Sequence changes in a nanobody designed against a Gemella helix-turn-helix protein

The target is an HTH cro/C1-type domain-containing protein from Gemella.

Target sequence: MAPRNKHAKLQKRITDVCKANINFAILMGMSNVTLVKKLKDDGIWTTEEINKACKILQIPISEIPSYFF

Starting nanobody binder, numbered sequentially along the chain: QVQLQESGGGLVQAGGSLRLSCAASGRTSRVNVMGWFRQAPGKEREFVAAILVFTDRTKYVDSVKGRFTISRDNSKNTVYLEMNSLKPEDTAVYYCGASRSVELDKTDTSDYAYWGQGTQVTVSS

This is the structural model for those sequences.
Amino acid sequence: MAPRNKHAKLQKRITDVCKANINFAILMGMSNVTLVKKLKDDGIWTTEEINKACKILQIPISEIPSYFF
Amino acid sequence: QVQLQESGGGLVQAGGSLRLSCAASGRTSRVNVMGWFRQAPGKEREFVAAILVFTDRTKYVDSVKGRFTISRDNSKNTVYLEMNSLKPEDTAVYYCGASRSVELDKTDTSDYAYWGQGTQVTVSS
């Protein structure tokens, strides 16, 4: 079985809430290029970025592992 | 450095409708939440509704749920408040506010950095 993108759930949530990556990137205060890099399988998220993303996307703290790890 | 301009206020009979607009200009890249507040004579400015830009996420005070709808035209940096089934207690000056926060739970005036001049809404019985 081919491995799945570990950020697939996060990508779907971004699309559902913000409609496009660029909209979410603007709300995060980052470039779209930076966001695309973070959404790759080896993407790295700081604690501050995760907290802000969860506020924008309405992700409960208990679900952080399933969206970001 | 953000300027907000409200429009659309007026006099309307109870049961009627109005649509308020708030256009944002200036350095709008840091405007993440836009909201509506209102101030009746002798009262403090109170929260009505807010929207997180680029999303469908909204918040309303309970007294306007089902009657008022906040929306945004992302291409124009403009927020609307569609007010239906208006009641005399909705009479107030309506203010548009903007916040750099991404949190819709921020319903205090102190959470909003920018304000418009206000537009009068008067609902006659």

Every structure and binding outcome described here comes from computation rather than experiment.

1. The first variant makes two changes to the starting binder, Arg57Ser and Ser99Asp. Arg57, in CDR2, lies against target Val17 and Gln58 and forms hydrogen bonds to Gln58 and the backbone of Lys55 and Ile56. Ser99, in CDR3, has no consistent contact with the target. The modelled interaction gets weaker, so the starting design remains the current lead. Ser57 only grazes target Val17, Ile56 and Gln58, and Asp99 finds no regular partner, although binder Phe54 and Val102 gain contact with target Leu27. Losing arginine's reach and hydrogen bonds is the likely cost, but the two changes are not tested separately.

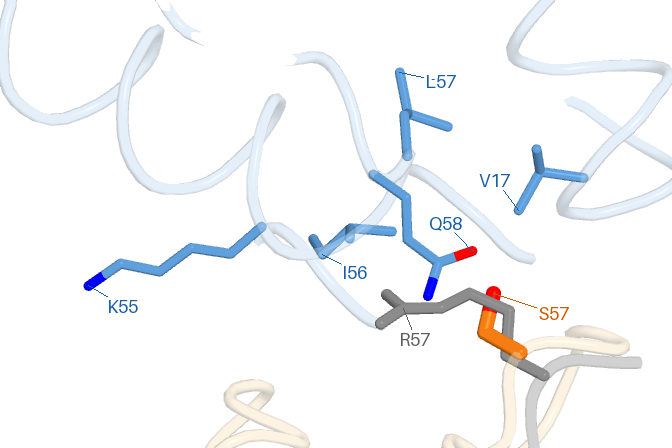
Arg57Ser beside target Val17, Lys55, Ile56, Leu57 and Gln58, with the old side chain in gray, the new one in orange and target residues in blue. The close-ups each come from a single predicted structure, whose polar contacts are dashed; a bond that most other predictions lack is treated as absent in the text.

2. Glu103Asp shortens an acidic CDR3 side chain that rests against target Lys55 and forms a salt bridge with it. The change is predicted to be helpful, and this variant becomes the current lead. Asp103 keeps both interactions, so the contacts alone do not explain the gain. One possibility is that the shorter side chain gives up less freedom of movement when it pairs with the lysine.

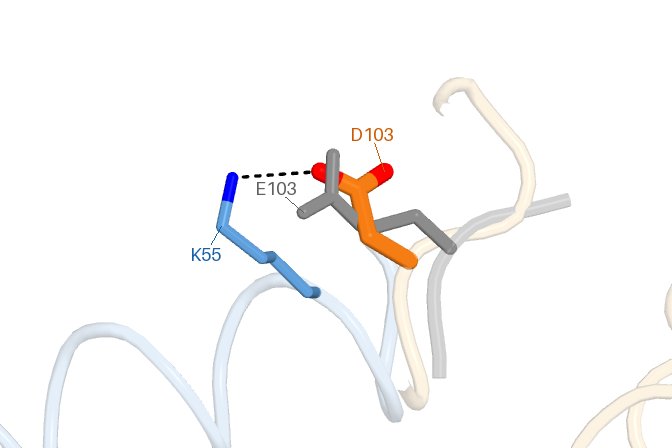
Glu103Asp beside target Lys55.

3. Asp103Trp puts a large aromatic group at the same position, replacing the aspartate that touches target Lys55 and pairs with its charge. The result is a large predicted loss, and Asp103 stays. The variant cannot be placed reliably on the target, so its contacts are unknown. Both the missing charge and the added bulk could contribute.

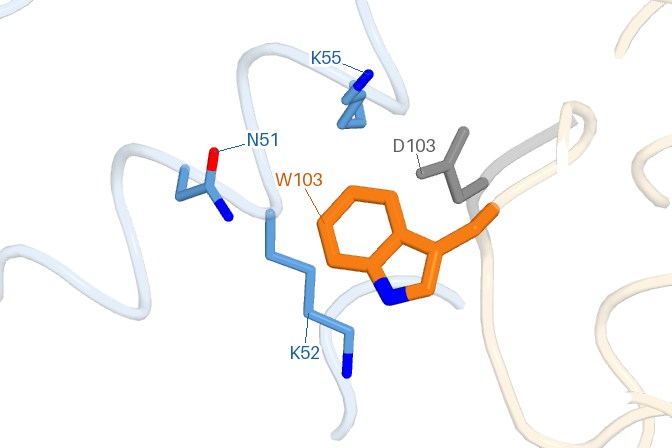
Asp103Trp with target Asn51, Lys52 and Lys55.

4. Asp103Tyr exchanges the same salt-bridging aspartate for a ring bearing a hydroxyl group. The modelled interface deteriorates sharply, and the change is dropped. Tyr103 lies against target Lys52 and Lys55 but forms no salt bridge. Together with the other variants at this position, this suggests that the lysine-rich patch favors a compact acidic partner over extra nonpolar surface.

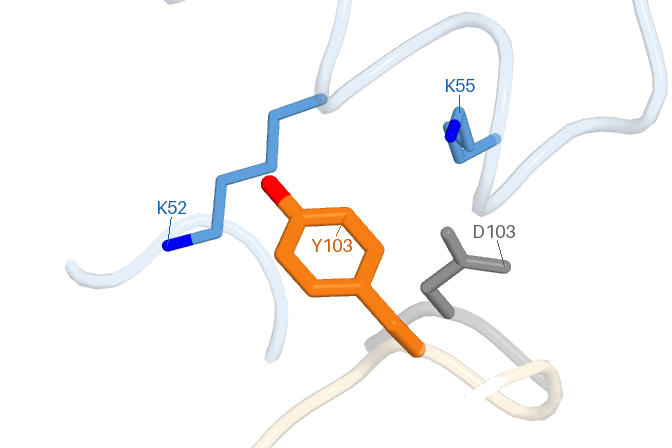
Asp103Tyr with target Lys52 and Lys55.

5. Val53Leu enlarges a CDR2 residue that only brushes target Leu27. The change is predicted to be harmless but offers no advantage, so the current lead keeps Val53. Leu53 is just as marginal a neighbor of Leu27, as might be expected at the edge of an interface. The salt bridge between binder Asp56 and target Lys19 also disappears, which suggests that this pairing is dispensable.

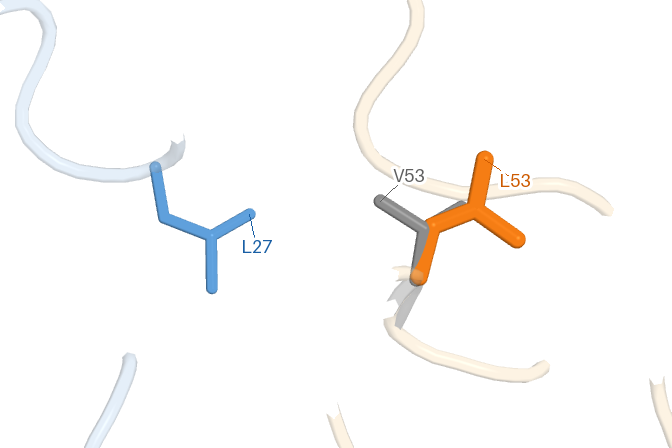
Val53Leu near target Leu27.

6. This variant combines Asn32Tyr in CDR1 with Thr55Trp in CDR2. Asn32 contacts target Leu27, while Thr55 sits against target Val17 and Cys18. The pair is predicted to be very harmful, and neither change is kept. No dependable binding arrangement emerges. Tryptophan may be too large for the space threonine occupies against the target helix, but a contribution from Tyr32 cannot be excluded.

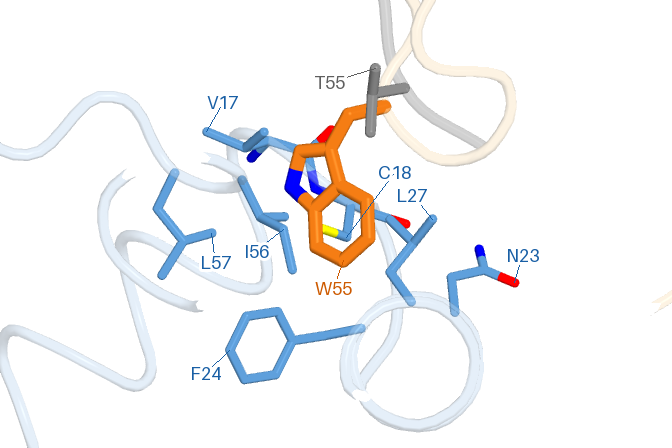
Thr55Trp, overlaid on the earlier design's pose, with target Val17, Cys18, Asn23, Phe24, Leu27, Ile56 and Leu57.

7. Leu52Arg introduces a long, positively charged side chain in CDR2, where leucine meets target Leu27 and Ile56. The modelled interaction gets much weaker, and the current lead is unchanged. The position of this variant on the target is uncertain. Burying a charge between hydrophobic residues is generally costly, and the target's nearby lysines could add repulsion.

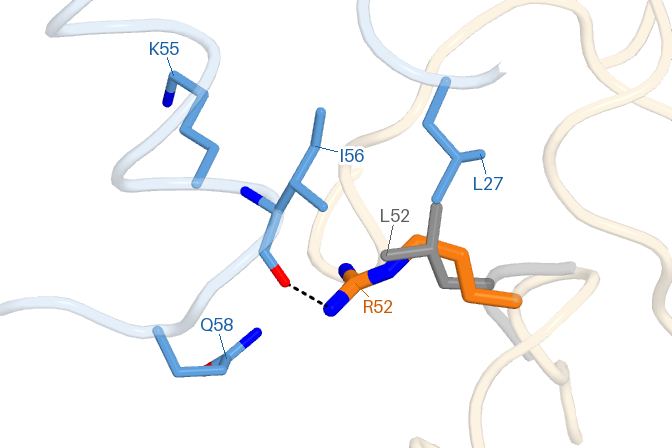
Leu52Arg with target Leu27, Lys55, Ile56 and Gln58.

8. Val102Phe replaces a small, branched CDR3 residue that touches target Leu27, Lys52 and Ile56 in the current lead. A large predicted loss follows, so Val102 is retained. The prediction does not settle on a trustworthy complex. Since both side chains are hydrophobic, size and shape are the likely problem: a space that accommodates valine may have no room for a rigid ring.

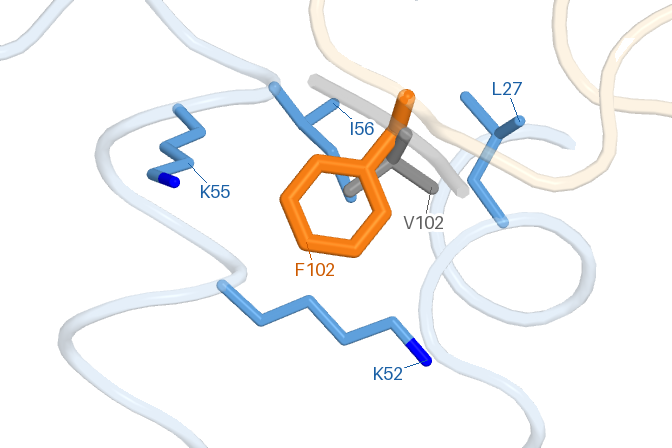
Val102Phe with target Leu27, Lys52, Lys55 and Ile56.

9. Asp56Gly removes the CDR2 side chain that forms a salt bridge with target Lys19. The modelled interface deteriorates greatly, and the change is set aside. There is no reliable structure from which to read new contacts. Losing the salt bridge seems an insufficient explanation, because variant 5 loses it without a predicted penalty. Glycine's flexibility may instead unsettle the loop that carries several of the binder's contact residues.

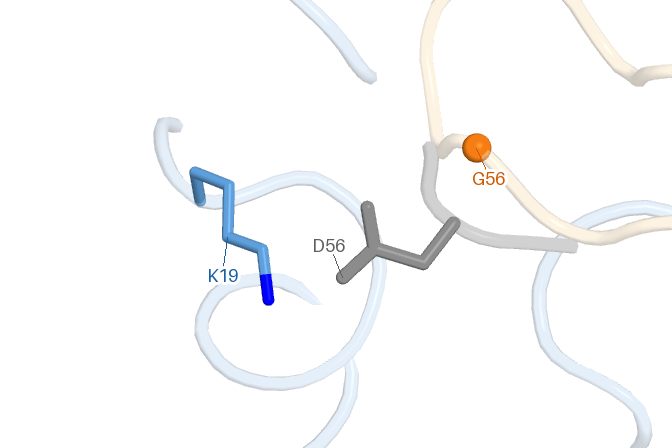
Asp56Gly, overlaid on the earlier design's pose, with target Lys19.

10. Asn32Phe and Val53Ala are made together. Asn32 rests on target Leu27, which Val53 only skims. The modelled interface improves, and both changes pass into the current lead. Phe32 covers target Ile26 as well as Leu27, Ala53 remains peripheral, and binder Leu52 loses its contact with Leu27. An aromatic ring spanning two hydrophobic helix residues is a plausible source of the gain, although this variant cannot separate its effect from that of Ala53.

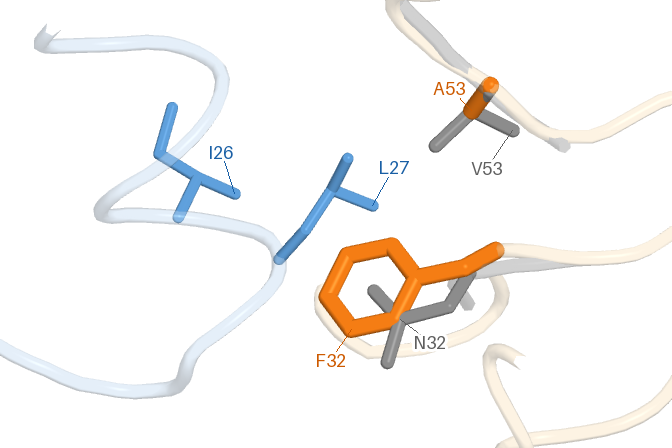
Asn32Phe and Val53Ala with target Ile26 and Leu27.

11. Asp56Thr substitutes a neutral, branched side chain for the aspartate paired with target Lys19. This brings a predicted gain, and Thr56 joins the current lead. The salt bridge is gone, and the backbone of Thr56 now forms a hydrogen bond with the backbone of target Val17. Threonine branches close to the main chain and restricts its shape, so it may help by holding the loop in a suitable conformation.

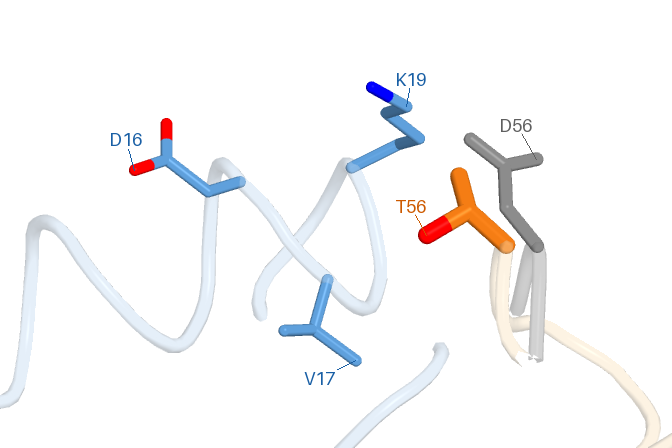
Asp56Thr with target Asp16, Val17 and Lys19.

12. Phe54Tyr in CDR2 is paired with Asp103Leu in CDR3. Phe54 lies across target Asn23, Ile26 and Leu27. Asp103 still touches target Lys55, though without a salt bridge in the current lead. Together the changes are predicted to be strongly harmful, and both are discarded. Each new side chain keeps its predecessor's neighbors, and binder Arg57 gains a hydrogen bond to target Gln58. However, binder Leu52 loses contact with target Ile56, and binder Val102 with target Lys52. Removing the acid at position 103 would fit the losses in variants 3 and 4, but the added hydroxyl at position 54 may also matter.

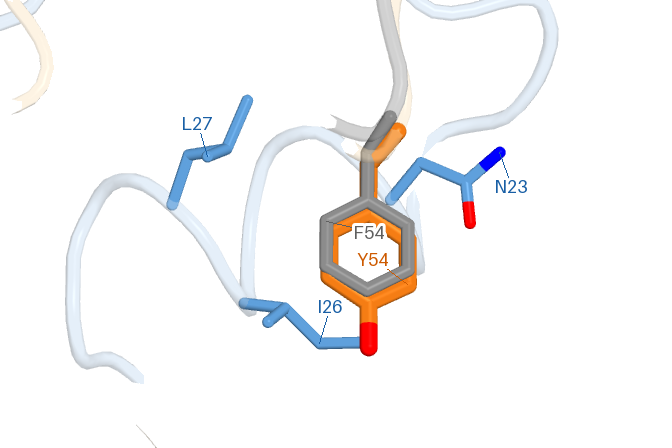
Phe54Tyr with target Asn23, Ile26 and Leu27.

13. Thr56Ala trims the side chain of the binder residue whose backbone bonds to target Val17. The modelled interaction gets weaker, so Thr56 stays. Ala56 makes the same backbone hydrogen bond, leaving the difference unexplained by contacts. An effect on loop shape would fit both this result and the glycine variant, but remains an inference.

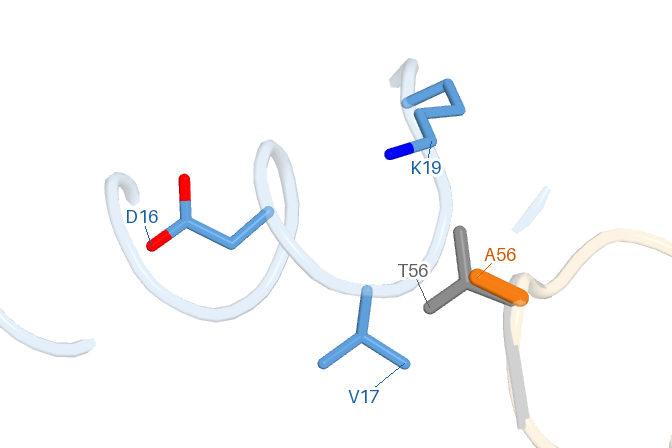
Thr56Ala with target Asp16, Val17 and Lys19.

14. Phe32Leu and Leu52Ile reshape two hydrophobic side chains. Phe32 covers target Ile26 and Leu27, and Leu52 meets target Ile56. The outcome is a large predicted loss, and neither change is carried forward. Leu32 reaches only Leu27, Ile52 contacts Leu27 instead of Ile56, and binder Phe54 loses its contact with Leu27. Hydrophobic character alone appears insufficient, though this pair does not reveal how much each change costs.

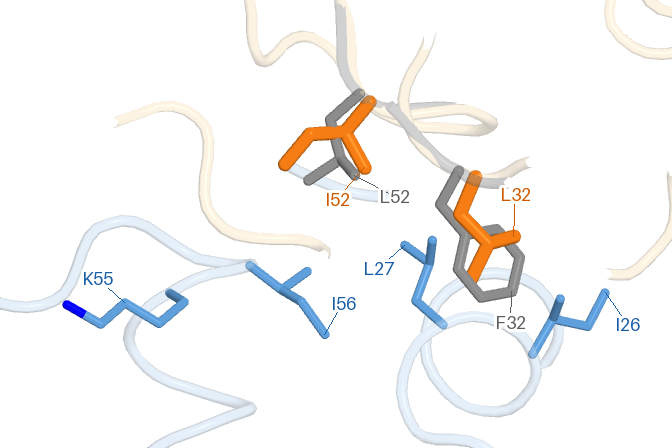
Phe32Leu and Leu52Ile with target Ile26, Leu27, Lys55 and Ile56.

15. Phe32Leu is now made alone, replacing the ring that spans target Ile26 and Leu27. The modelled interface deteriorates markedly, and the current lead keeps Phe32. Leu32 again misses Ile26, and renewed contact between binder Leu52 and target Leu27 does not compensate. This change is therefore enough to cause a large predicted loss, probably because leucine covers less of the helix. The effect of Leu52Ile alone remains unknown.

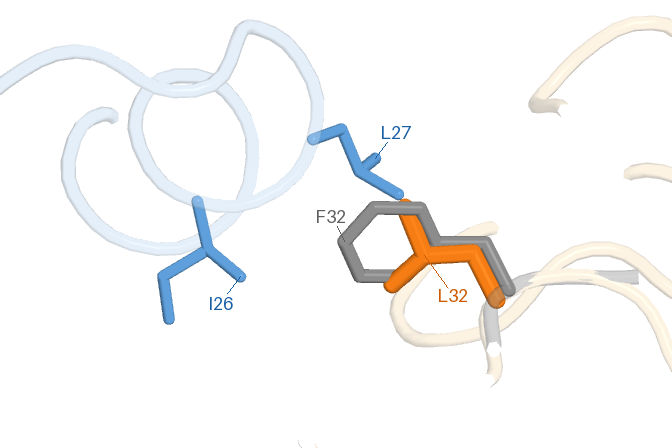
Phe32Leu with target Ile26 and Leu27.

16. Leu52Gly removes the binder side chain that rests against target Ile56. The modelled interaction becomes far weaker, and Leu52 is retained. Gly52 has no lasting contact with the target, and binder Phe32 no longer reaches target Ile26. Leucine probably both fills a hydrophobic space and helps position its neighbors, while glycine may also loosen CDR2.

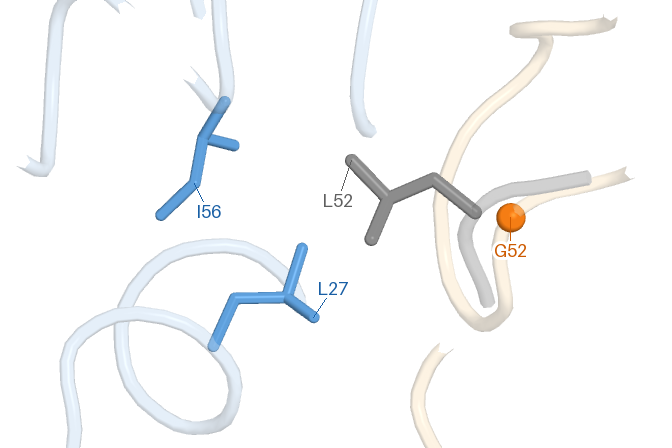
Leu52Gly with target Leu27 and Ile56.

The best design overall is variant 11, which carries Asn32Phe, Val53Ala, Asp56Thr and Glu103Asp. It represents a large predicted gain over the starting binder, and its interface is modelled with confidence.

Final binder sequence: QVQLQESGGGLVQAGGSLRLSCAASGRTSRVFVMGWFRQAPGKEREFVAAILAFTTRTKYVDSVKGRFTISRDNSKNTVYLEMNSLKPEDTAVYYCGASRSVDLDKTDTSDYAYWGQGTQVTVSS

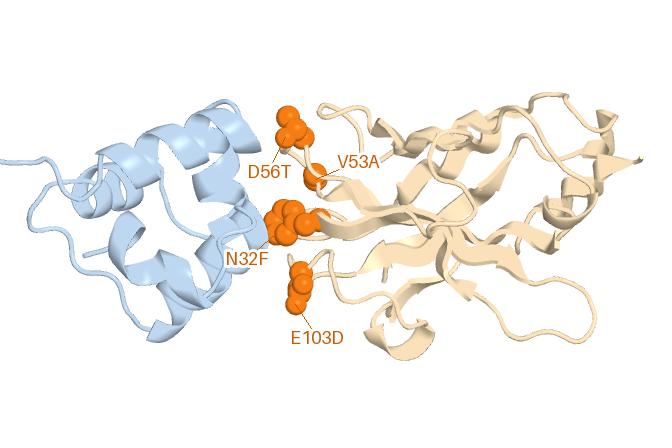
The whole final complex, with the target in pale blue, the binder in pale orange and side chains that differ from the start as orange spheres.

Against this target, the predictions favor closely fitted hydrophobic side chains over the helical surface formed by Ile26, Leu27 and Ile56. Binder Phe32 and Phe54 lay aromatic rings across target Ile26 and Leu27, with Phe54 also reaching Asn23. Binder Leu52 and Val102 supply aliphatic contacts to target Ile56, and Val102 also meets Lys52. Binder position 53 lies at the margin and appears tolerant.

Around this patch, the predictions favor threonine at binder position 56, whose backbone bonds to target Val17, and a short acid at position 103 beside target Lys55. They also support keeping binder Thr55 against Val17, and Arg57 for its reach to the backbone of target Lys55. The evidence for Phe54, Thr55 and Arg57 is less direct, because each is changed only alongside another residue.

The changes to avoid, according to the predictions, are glycine at binder position 52 or 56, arginine at 52, leucine in place of the ring at 32, a bulky ring at 102, and large neutral side chains in place of the acid at 103.